# An antibody Fv against the flagellar protein FliT

The target is FliT from Thalassomonas: MDKNKLVLSMRKNITLLTKAMVVAANDFQINRVAELDQKVTQLLSQLIDKPELRNALKTELDALYQSHQRLLQDCRLGRDAIRESLKYLQKNKEGLLAYQEMDEQ

The starting Fv is: VH: QVQLVESGGGSVQPGRSLRLSCEASGFTFEFSALHWVRQPPGKGLEWVSSIIGLDDYTAYADSVKGRFTISRDNARNSLYLQMNSLRLEDTAFYYCAKEGVKSGGLVGGLAYWGQGTLVTVSS VL: QSVLTQPPSASGTPGQRVTISCSGSSSNIGEYYVYWYQQLPGTAPKLLIYRNNNRPSGVPDRFSGSRSGTSASLAISGLRSEDEADYYCAASDESLETGWVFGTGTKVTVL

Predicted structure:
Amino acid sequence: MDKNKLVLSMRKNITLLTKAMVVAANDFQINRVAELDQKVTQLLSQLIDKPELRNALKTELDALYQSHQRLLQDCRLGRDAIRESLKYLQKNKEGLLAYQEMDEQ
Amino acid sequence: QVQLVESGGGSVQPGRSLRLSCEASGFTFEFSALHWVRQPPGKGLEWVSSIIGLDDYTAYADSVKGRFTISRDNARNSLYLQMNSLRLEDTAFYYCAKEGVKSGGLVGGLAYWGQGTLVTVSS
Amino acid sequence: QSVLTQPPSASGTPGQRVTISCSGSSSNIGEYYVYWYQQLPGTAPKLLIYRNNNRPSGVPDRFSGSRSGTSASLAISGLRSEDEADYYCAASDESLETGWVFGTGTKVTVL
């Protein structure tokens, strides 16, 4: 009966989620990737049985898909950069600890 | 890891009210599609109500429309069913259920269920 | 509320194949995916088959589902005593926004 209301509700949810993912990707919010991925997955599960909704929301779902793929790619690159920085700091910490131990002996 | 635990069932007279709760864990609650499904003792399953999305979009079976209200508190990971003007035919086990994503992909349907809470309406 | 029609019971001996029909309409099974739930005595329902013919992790491959036209079927091959349970089909319906229509239920007895 109120399929127009449901479509408007889902369009709003998809648009808000797309915006959140664009912001997270732009700002390298790696700590939000799992949360946003769960929300995308739960949204898609709500639409899997409703082809009329998927058809009505195709433009918004395409935008969601593109922003989700970008988030995963950008956060993979950010995680790799953080991993390299942590390796560098660990090597310098280990060197500092070894130097410190030599002074104490 | 997904857990759903219902509470608040009991015995009441017709015309009275009860509020059911479902405490959830193991998933991102505020965006989930959540349902109440009931089952009279010895009988079949009947969908009662659902709440979905960030704007808490609600829907109800015709048999409960106007008497039952579904709601949720995202801060407490809790789903509620306010049941007013209870009738004899509302006697049932009430389950909360989550539409599903399972390991390995999009499953759909009611993938996770609680163990239920019994509501008995009798004079 | 609409209902999907199932036989009230089905039975077989261990090792046999049992099938359970689920009859709906163009407004539900004809347009939407079919799900099956198993309910062991004294327990909550459990998702058994999703999207017509897929099994969740942990469901044995002797359970299979199918959909044709406005009807669906659940088959249990190699029937075992632990399969004694109630089985429900379910689907969305054009008249429902976010709700579910369940089948009438079939009690499977292992003889």

The site is mostly helical, with one stretch running from Asp2 to Leu17 and another from Gln38 to Glu52 that includes loop residues Asp49 and Lys50. Antibody residues are marked HC (heavy chain) or LC (light chain), and unmarked residues belong to FliT. Numbering is sequential along each chain.

All structures and binding changes here are computed, not measured. Each candidate is made from and compared with the reference, the best design so far, and its swaps carry forward only if it becomes the new reference.

## The light-chain edge and the heavy-chain loops

Swapping LC Glu31 to Arg in CDR-L1 makes predicted binding stronger. The glutamate only grazes Pro51, whereas the arginine forms a salt bridge with Glu52, so a positive charge probably suits this acidic spot. This candidate becomes the reference.

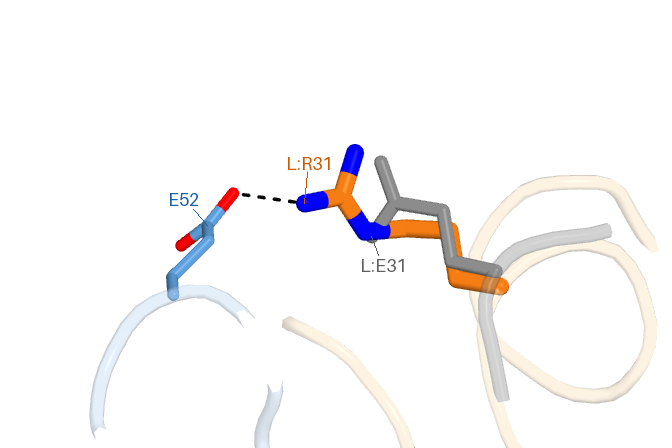
LC Glu31 to Arg beside Glu52, with the old side chain gray, the new one orange and the target blue. The close-ups each come from a single predicted structure, whose polar contacts are dashed; the description keeps to bonds found in a majority of the models.

HC Thr28 to Tyr with HC Tyr57 to Phe leaves predicted binding about the same. In CDR-H1, the new tyrosine trades hydrogen bonds to Gln38 for packing against Glu35 and Gln38. In CDR-H2, phenylalanine still covers Lys5, Leu6 and Ser9, contacts that apparently need no hydroxyl.

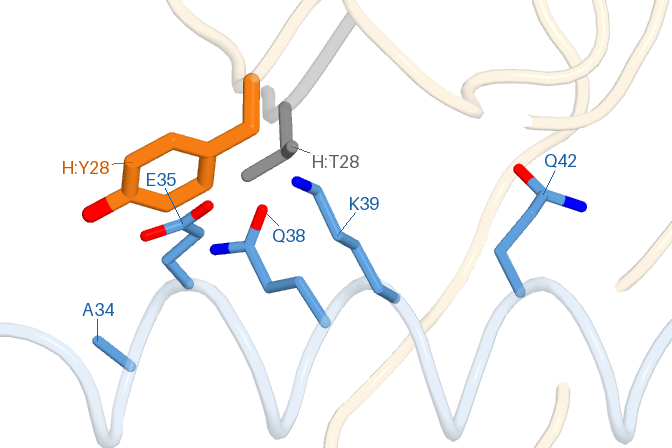
HC Thr28 to Tyr near Glu35, Gln38, Lys39 and Gln42.

Pairing HC Leu54 to Arg with LC Arg51 to Gln is expected to reduce affinity greatly. In the reference, the leucine lies against Leu16 and makes a backbone hydrogen bond to Asn13, while LC Arg51 in CDR-L2 rests on Ile48. The candidate cannot be placed reliably, so contacts cannot tell us which swap is responsible.

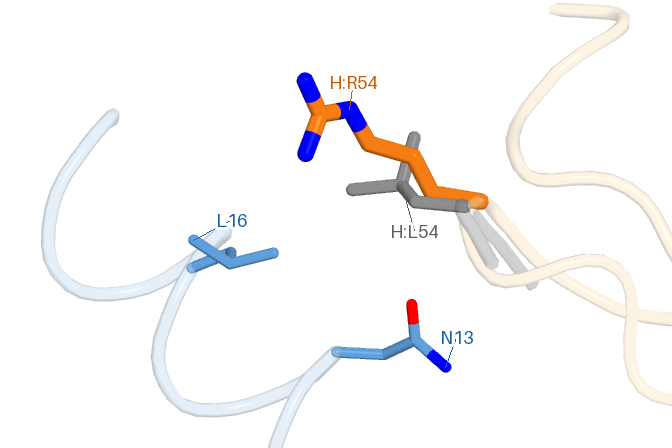
HC Leu54 to Arg, overlaid on the reference pose beside Asn13 and Leu16.

With HC Tyr57 to Phe and LC Tyr32 to Lys, predicted binding is weaker. The phenylalanine again keeps its contacts. The lysine replaces ring packing on Asp49 with a hydrogen bond to that residue's backbone and a salt bridge to Glu52, while LC Arg31 loses its own bridge. The neighboring positive charges may be competing for one carboxylate.

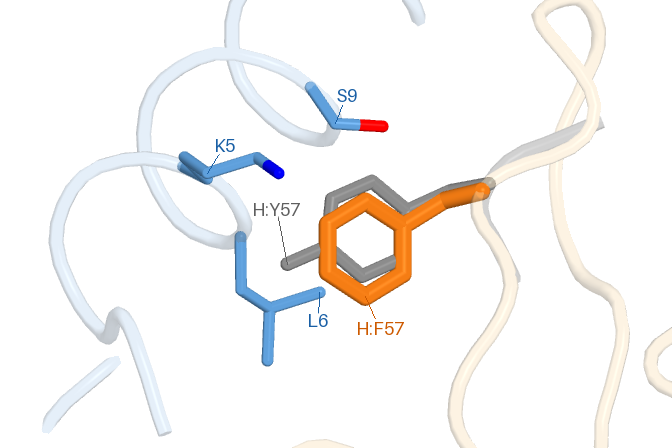
HC Tyr57 to Phe, superimposed beside Lys5, Leu6 and Ser9.

## Around Asn13, Lys39 and Gln46

Together, HC Glu30 to Asp, HC Leu54 to Pro and HC Asp55 to Asn are expected to enhance affinity. The shorter HC Asp30 keeps the salt bridge to Lys39 without sitting close to the like charge of Glu35. The proline nestles against Asn13 and Leu16, and the asparagine meets Lys12 while its backbone bonds to Ser9 and Asn13. HC Gly53 also gains a backbone bond to Asn13, although LC Tyr33 leaves Ile48. Less repulsion and a better-seated CDR-H2 are both plausible causes, and all three swaps enter the reference.

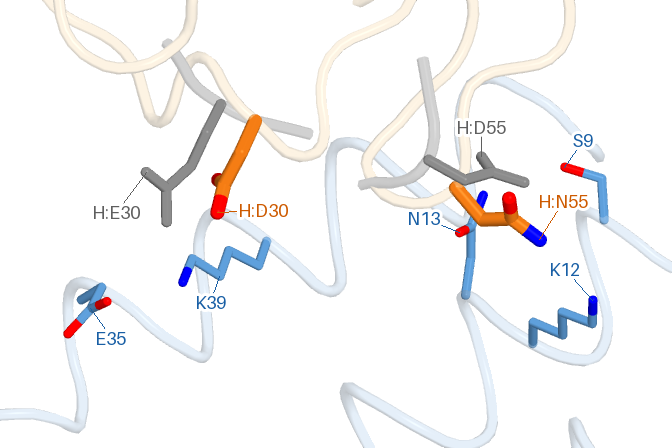
HC Asp55 to Asn and HC Glu30 to Asp, with Ser9, Lys12, Asn13, Glu35 and Lys39.

HC Pro54 to Lys makes predicted binding far weaker. Proline sits against Asn13 and Leu16, but the lysine candidate has no dependable pose. A flexible, charged side chain may be a poor match for a patch that accepts leucine and proline.

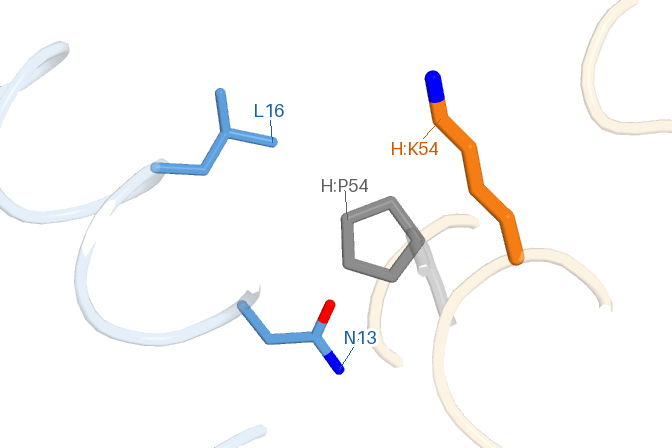
HC Pro54 to Lys, overlaid on the reference pose beside Asn13 and Leu16.

Changing HC Phe31 to Thr in CDR-H1 is expected to reduce affinity sharply. The ring spans both helical stretches, touching Leu16, Leu17, Lys39 and Leu43. Threonine keeps Lys39 and adds a hydrogen bond to Gln42, which seems poor compensation for losing the leucines.

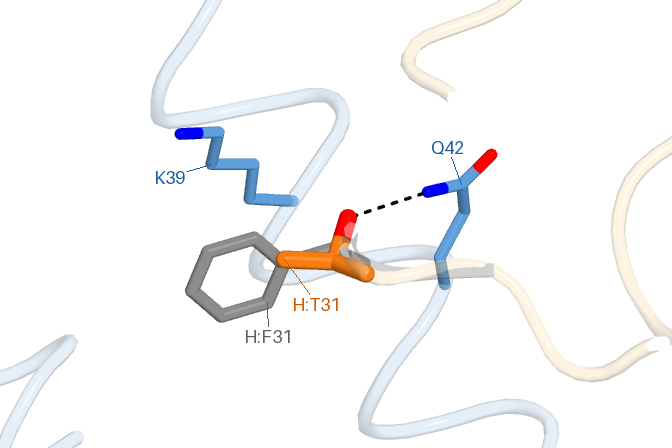
HC Phe31 to Thr, superimposed beside Lys39 and Gln42.

Predicted binding is weaker for HC Ala33 to Val, in the same loop. Both side chains touch Gln46, so the contacts offer no explanation, though space may be tight for a branched residue.

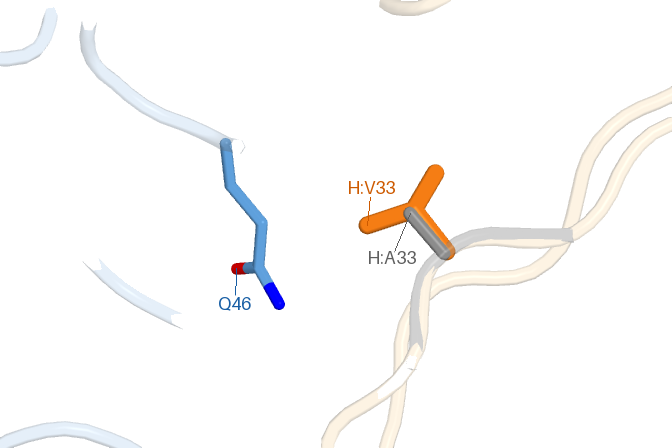
HC Ala33 to Val, superimposed beside Gln46.

## Along the N-terminal helix

HC Thr28 to Ala with LC Glu97 to Leu strengthens predicted binding. Alanine gives up a side-chain hydrogen bond to Gln42, but its backbone bonds to Gln38 and Gln42. In CDR-L3, leucine exchanges a hydrogen bond to the Asp2 backbone for packing against Asp2 and Lys3. Elsewhere, HC Phe31 and HC Asn55 gain contacts with Asn13, and HC Tyr57 loses Ser9. Removing a negative charge near Asp2 may help, but neither swap is tested alone. Both join the reference.

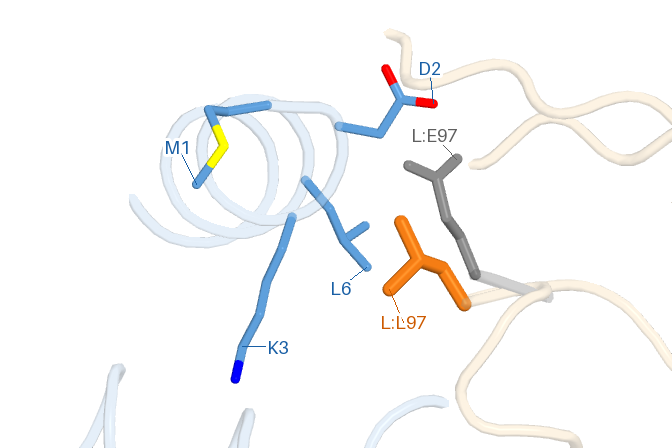
LC Glu97 to Leu beside Met1, Asp2, Lys3 and Leu6.

Combining HC Asn55 to Glu, HC Tyr57 to Phe and HC Gly105 to Leu leaves expected affinity essentially unchanged. Glutamate lies along Ser9 and Lys12, keeping only the backbone bond to Asn13 from the asparagine's hydrogen bonds. Phenylalanine still covers Lys5 and Leu6, and HC position 105 in CDR-H3 makes no lasting contact either way.

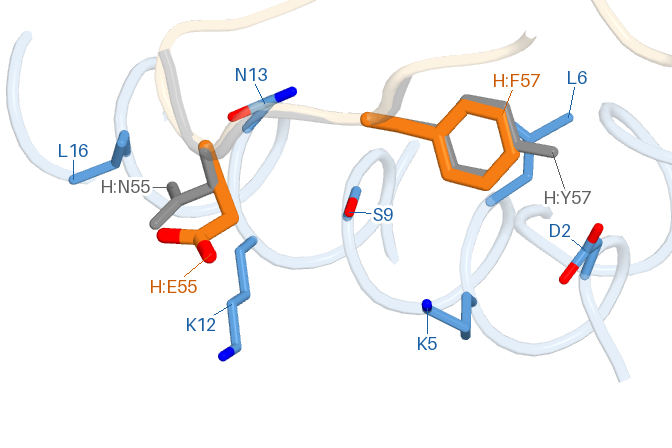
HC Asn55 to Glu and HC Tyr57 to Phe, with Lys5, Leu6, Ser9, Lys12 and Asn13.

## Between the helices

A candidate carrying HC Phe31 to Leu, HC Gly100 to Arg and LC Tyr32 to Asn has far weaker predicted binding. It removes the ring between the helices, adds bulk where glycine just brushes Ser45, and replaces a tyrosine that contacts Lys50 and Glu52. No reliable pose emerges, and any of these changes could be responsible.

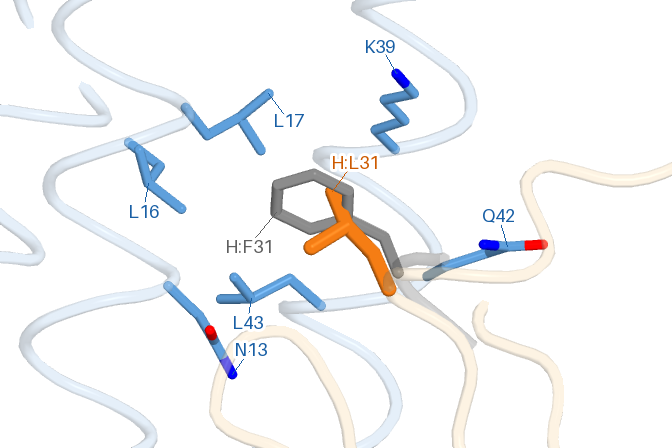
HC Phe31 to Leu, overlaid on the reference pose among Asn13, Leu17, Lys39 and Leu43.

HC Phe31 to Trp is expected to reduce affinity. Tryptophan retains Asn13, Leu17, Lys39 and Leu43 and even adds Leu16, so lost contacts are not the explanation. Perhaps the larger ring fits less comfortably.

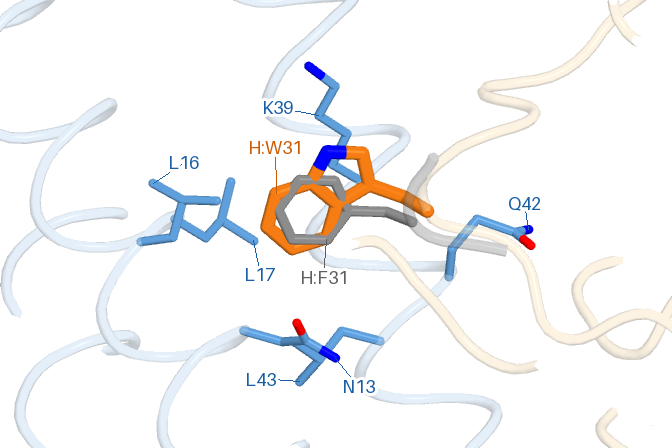
HC Phe31 to Trp among Asn13, Leu16, Leu17, Lys39 and Leu43.

For HC Phe31 to Gln, predicted binding is much weaker. Glutamine hydrogen-bonds to Asn13 but loses Leu17 and Leu43, and HC Ala28 and HC Asn55 shed contacts too. As with threonine, a polar bond seems unable to replace nonpolar packing here.

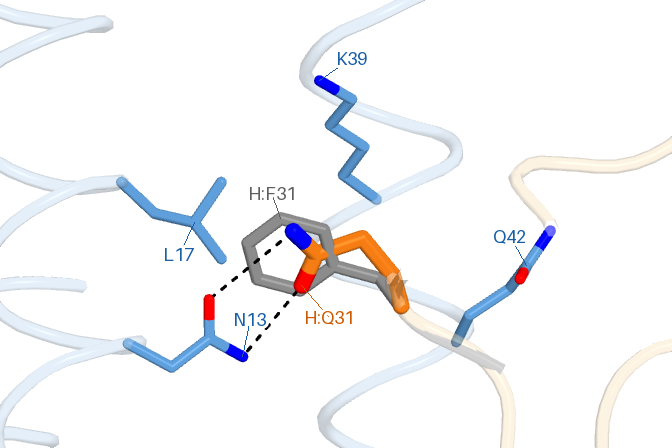
HC Phe31 to Gln, superimposed beside Asn13, Leu17, Lys39 and Gln42.

In CDR-H2, HC Gly53 to Tyr, HC Pro54 to Asp and HC Tyr57 to Gln together bring a large drop in expected affinity. The new tyrosine reaches Met10, Asn13 and Gln46, but the aspartate has no stable partner, and the glutamine touches Ser9 instead of Lys5 and Leu6. The backbone bonds from HC positions 53 and 55 disappear, suggesting that the loop no longer sits properly on the helix.

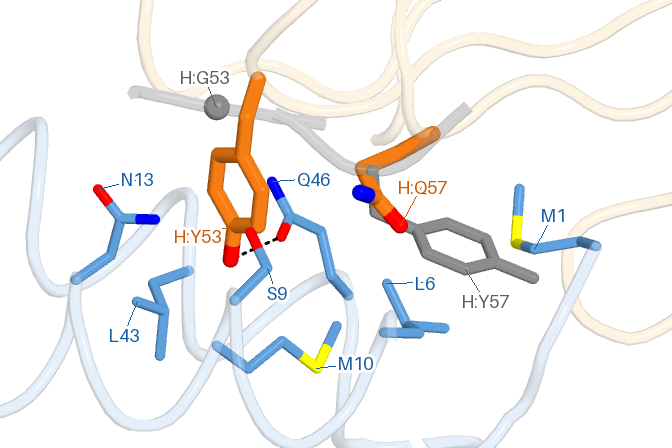
HC Tyr57 to Gln and HC Gly53 to Tyr, with Leu6, Ser9, Met10, Asn13 and Gln46.

## The Thr41 to Ile48 face and the periphery

HC Leu106 to Ile in CDR-H3 is expected to enhance affinity, and becomes part of the reference. Both isomers lie against Thr41, Leu44, Ser45 and Ile48, so the contacts do not explain the gain. Isoleucine's branching may fit the surface better or steady the loop.

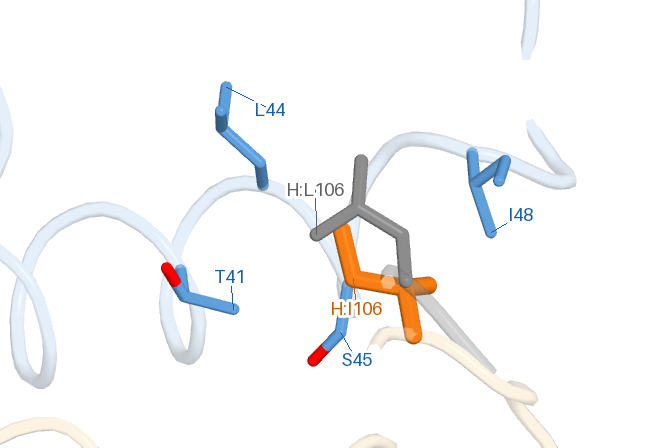
HC Leu106 to Ile against Thr41, Leu44, Ser45 and Ile48.

Predicted binding hardly changes with HC Gly26 to Arg. Neither residue engages FliT consistently from this position at the start of CDR-H1.

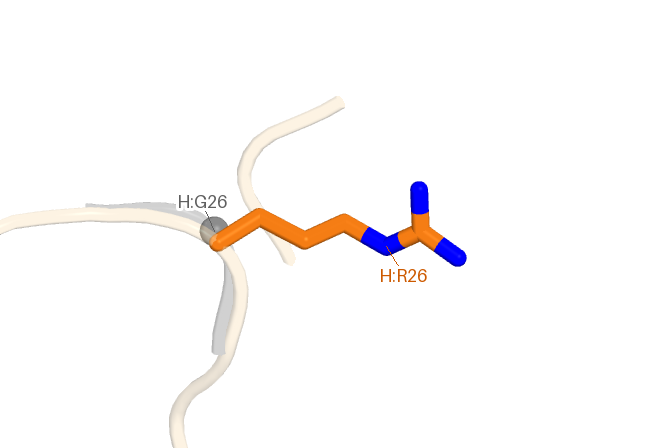
HC Gly26 to Arg, with no target residue near enough to draw.

Swapping HC Ile106 to Gly weakens predicted binding. The packing from Thr41 to Ile48 shrinks to a glancing touch on Ile48, and HC Ile52 loses Met10. This face appears to need a nonpolar side chain covering it.

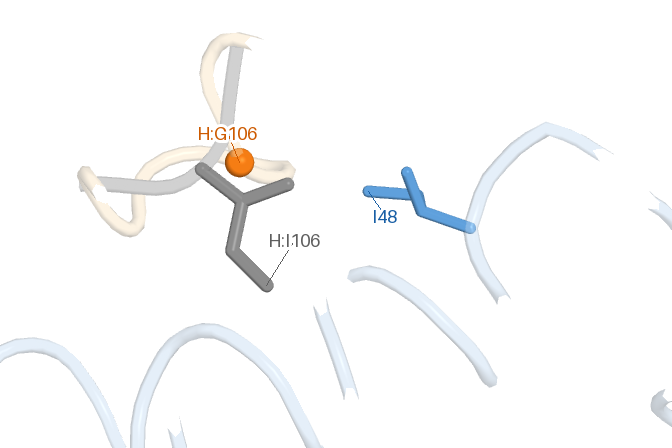
HC Ile106 to Gly, superimposed beside Ile48.

HC Val101 to Gln with LC Tyr32 to His is expected to reduce affinity. In CDR-H3, glutamine only skims Thr41 and Gln42, where valine sits closely. Histidine contacts Asp49 instead of Lys50 and Glu52, while LC Tyr35 loses its hydrogen bond to Asp49 and LC Glu94 comes near the like-charged Glu52. Either swap could account for the loss.

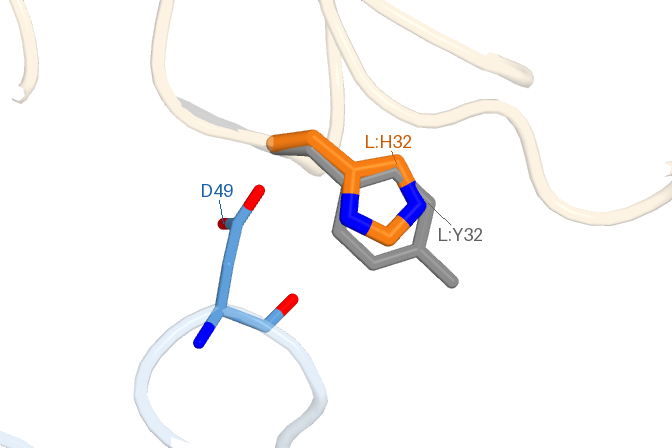
LC Tyr32 to His, superimposed beside Asp49.

## The whole interface

The best design is the reference established by HC Leu106 to Ile: VH: QVQLVESGGGSVQPGRSLRLSCEASGFAFDFSALHWVRQPPGKGLEWVSSIIGPNDYTAYADSVKGRFTISRDNARNSLYLQMNSLRLEDTAFYYCAKEGVKSGGIVGGLAYWGQGTLVTVSS VL: QSVLTQPPSASGTPGQRVTISCSGSSSNIGRYYVYWYQQLPGTAPKLLIYRNNNRPSGVPDRFSGSRSGTSASLAISGLRSEDEADYYCAASDESLLTGWVFGTGTKVTVL

It differs from the start at HC Ala28, Asp30, Pro54, Asn55 and Ile106, all in the heavy chain, and at LC Arg31 and LC Leu97. Its predicted binding is far stronger, and the interface is modelled with confidence. The salt bridge from LC Arg31 is not among its contacts, however, so that interaction deserves caution.

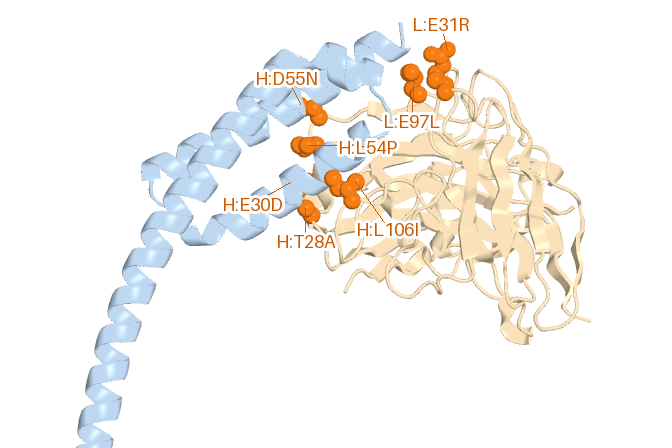
The final complex, with FliT pale blue, the Fv pale orange and side chains that differ from the start as orange spheres.

The predictions favor nonpolar anchors of a particular size and shape: phenylalanine at HC 31, reaching Leu17 and Leu43, and isoleucine at HC 106, covering Thr41 to Ile48. Alanine is preferred to valine at HC 33. In CDR-H2, they favor glycine, proline and asparagine at HC 53 to 55, with the loop backbone bonded to Ser9 and Asn13.

Evidence from combined swaps is less certain, but it supports a short acid at HC 30 facing Lys39, an aromatic ring at HC 57, valine at HC 101, tyrosine at LC 32 and leucine at LC 97. The predictions argue against polar or oversized residues at HC 31, charge at HC 54 and removing the side chain at HC 106.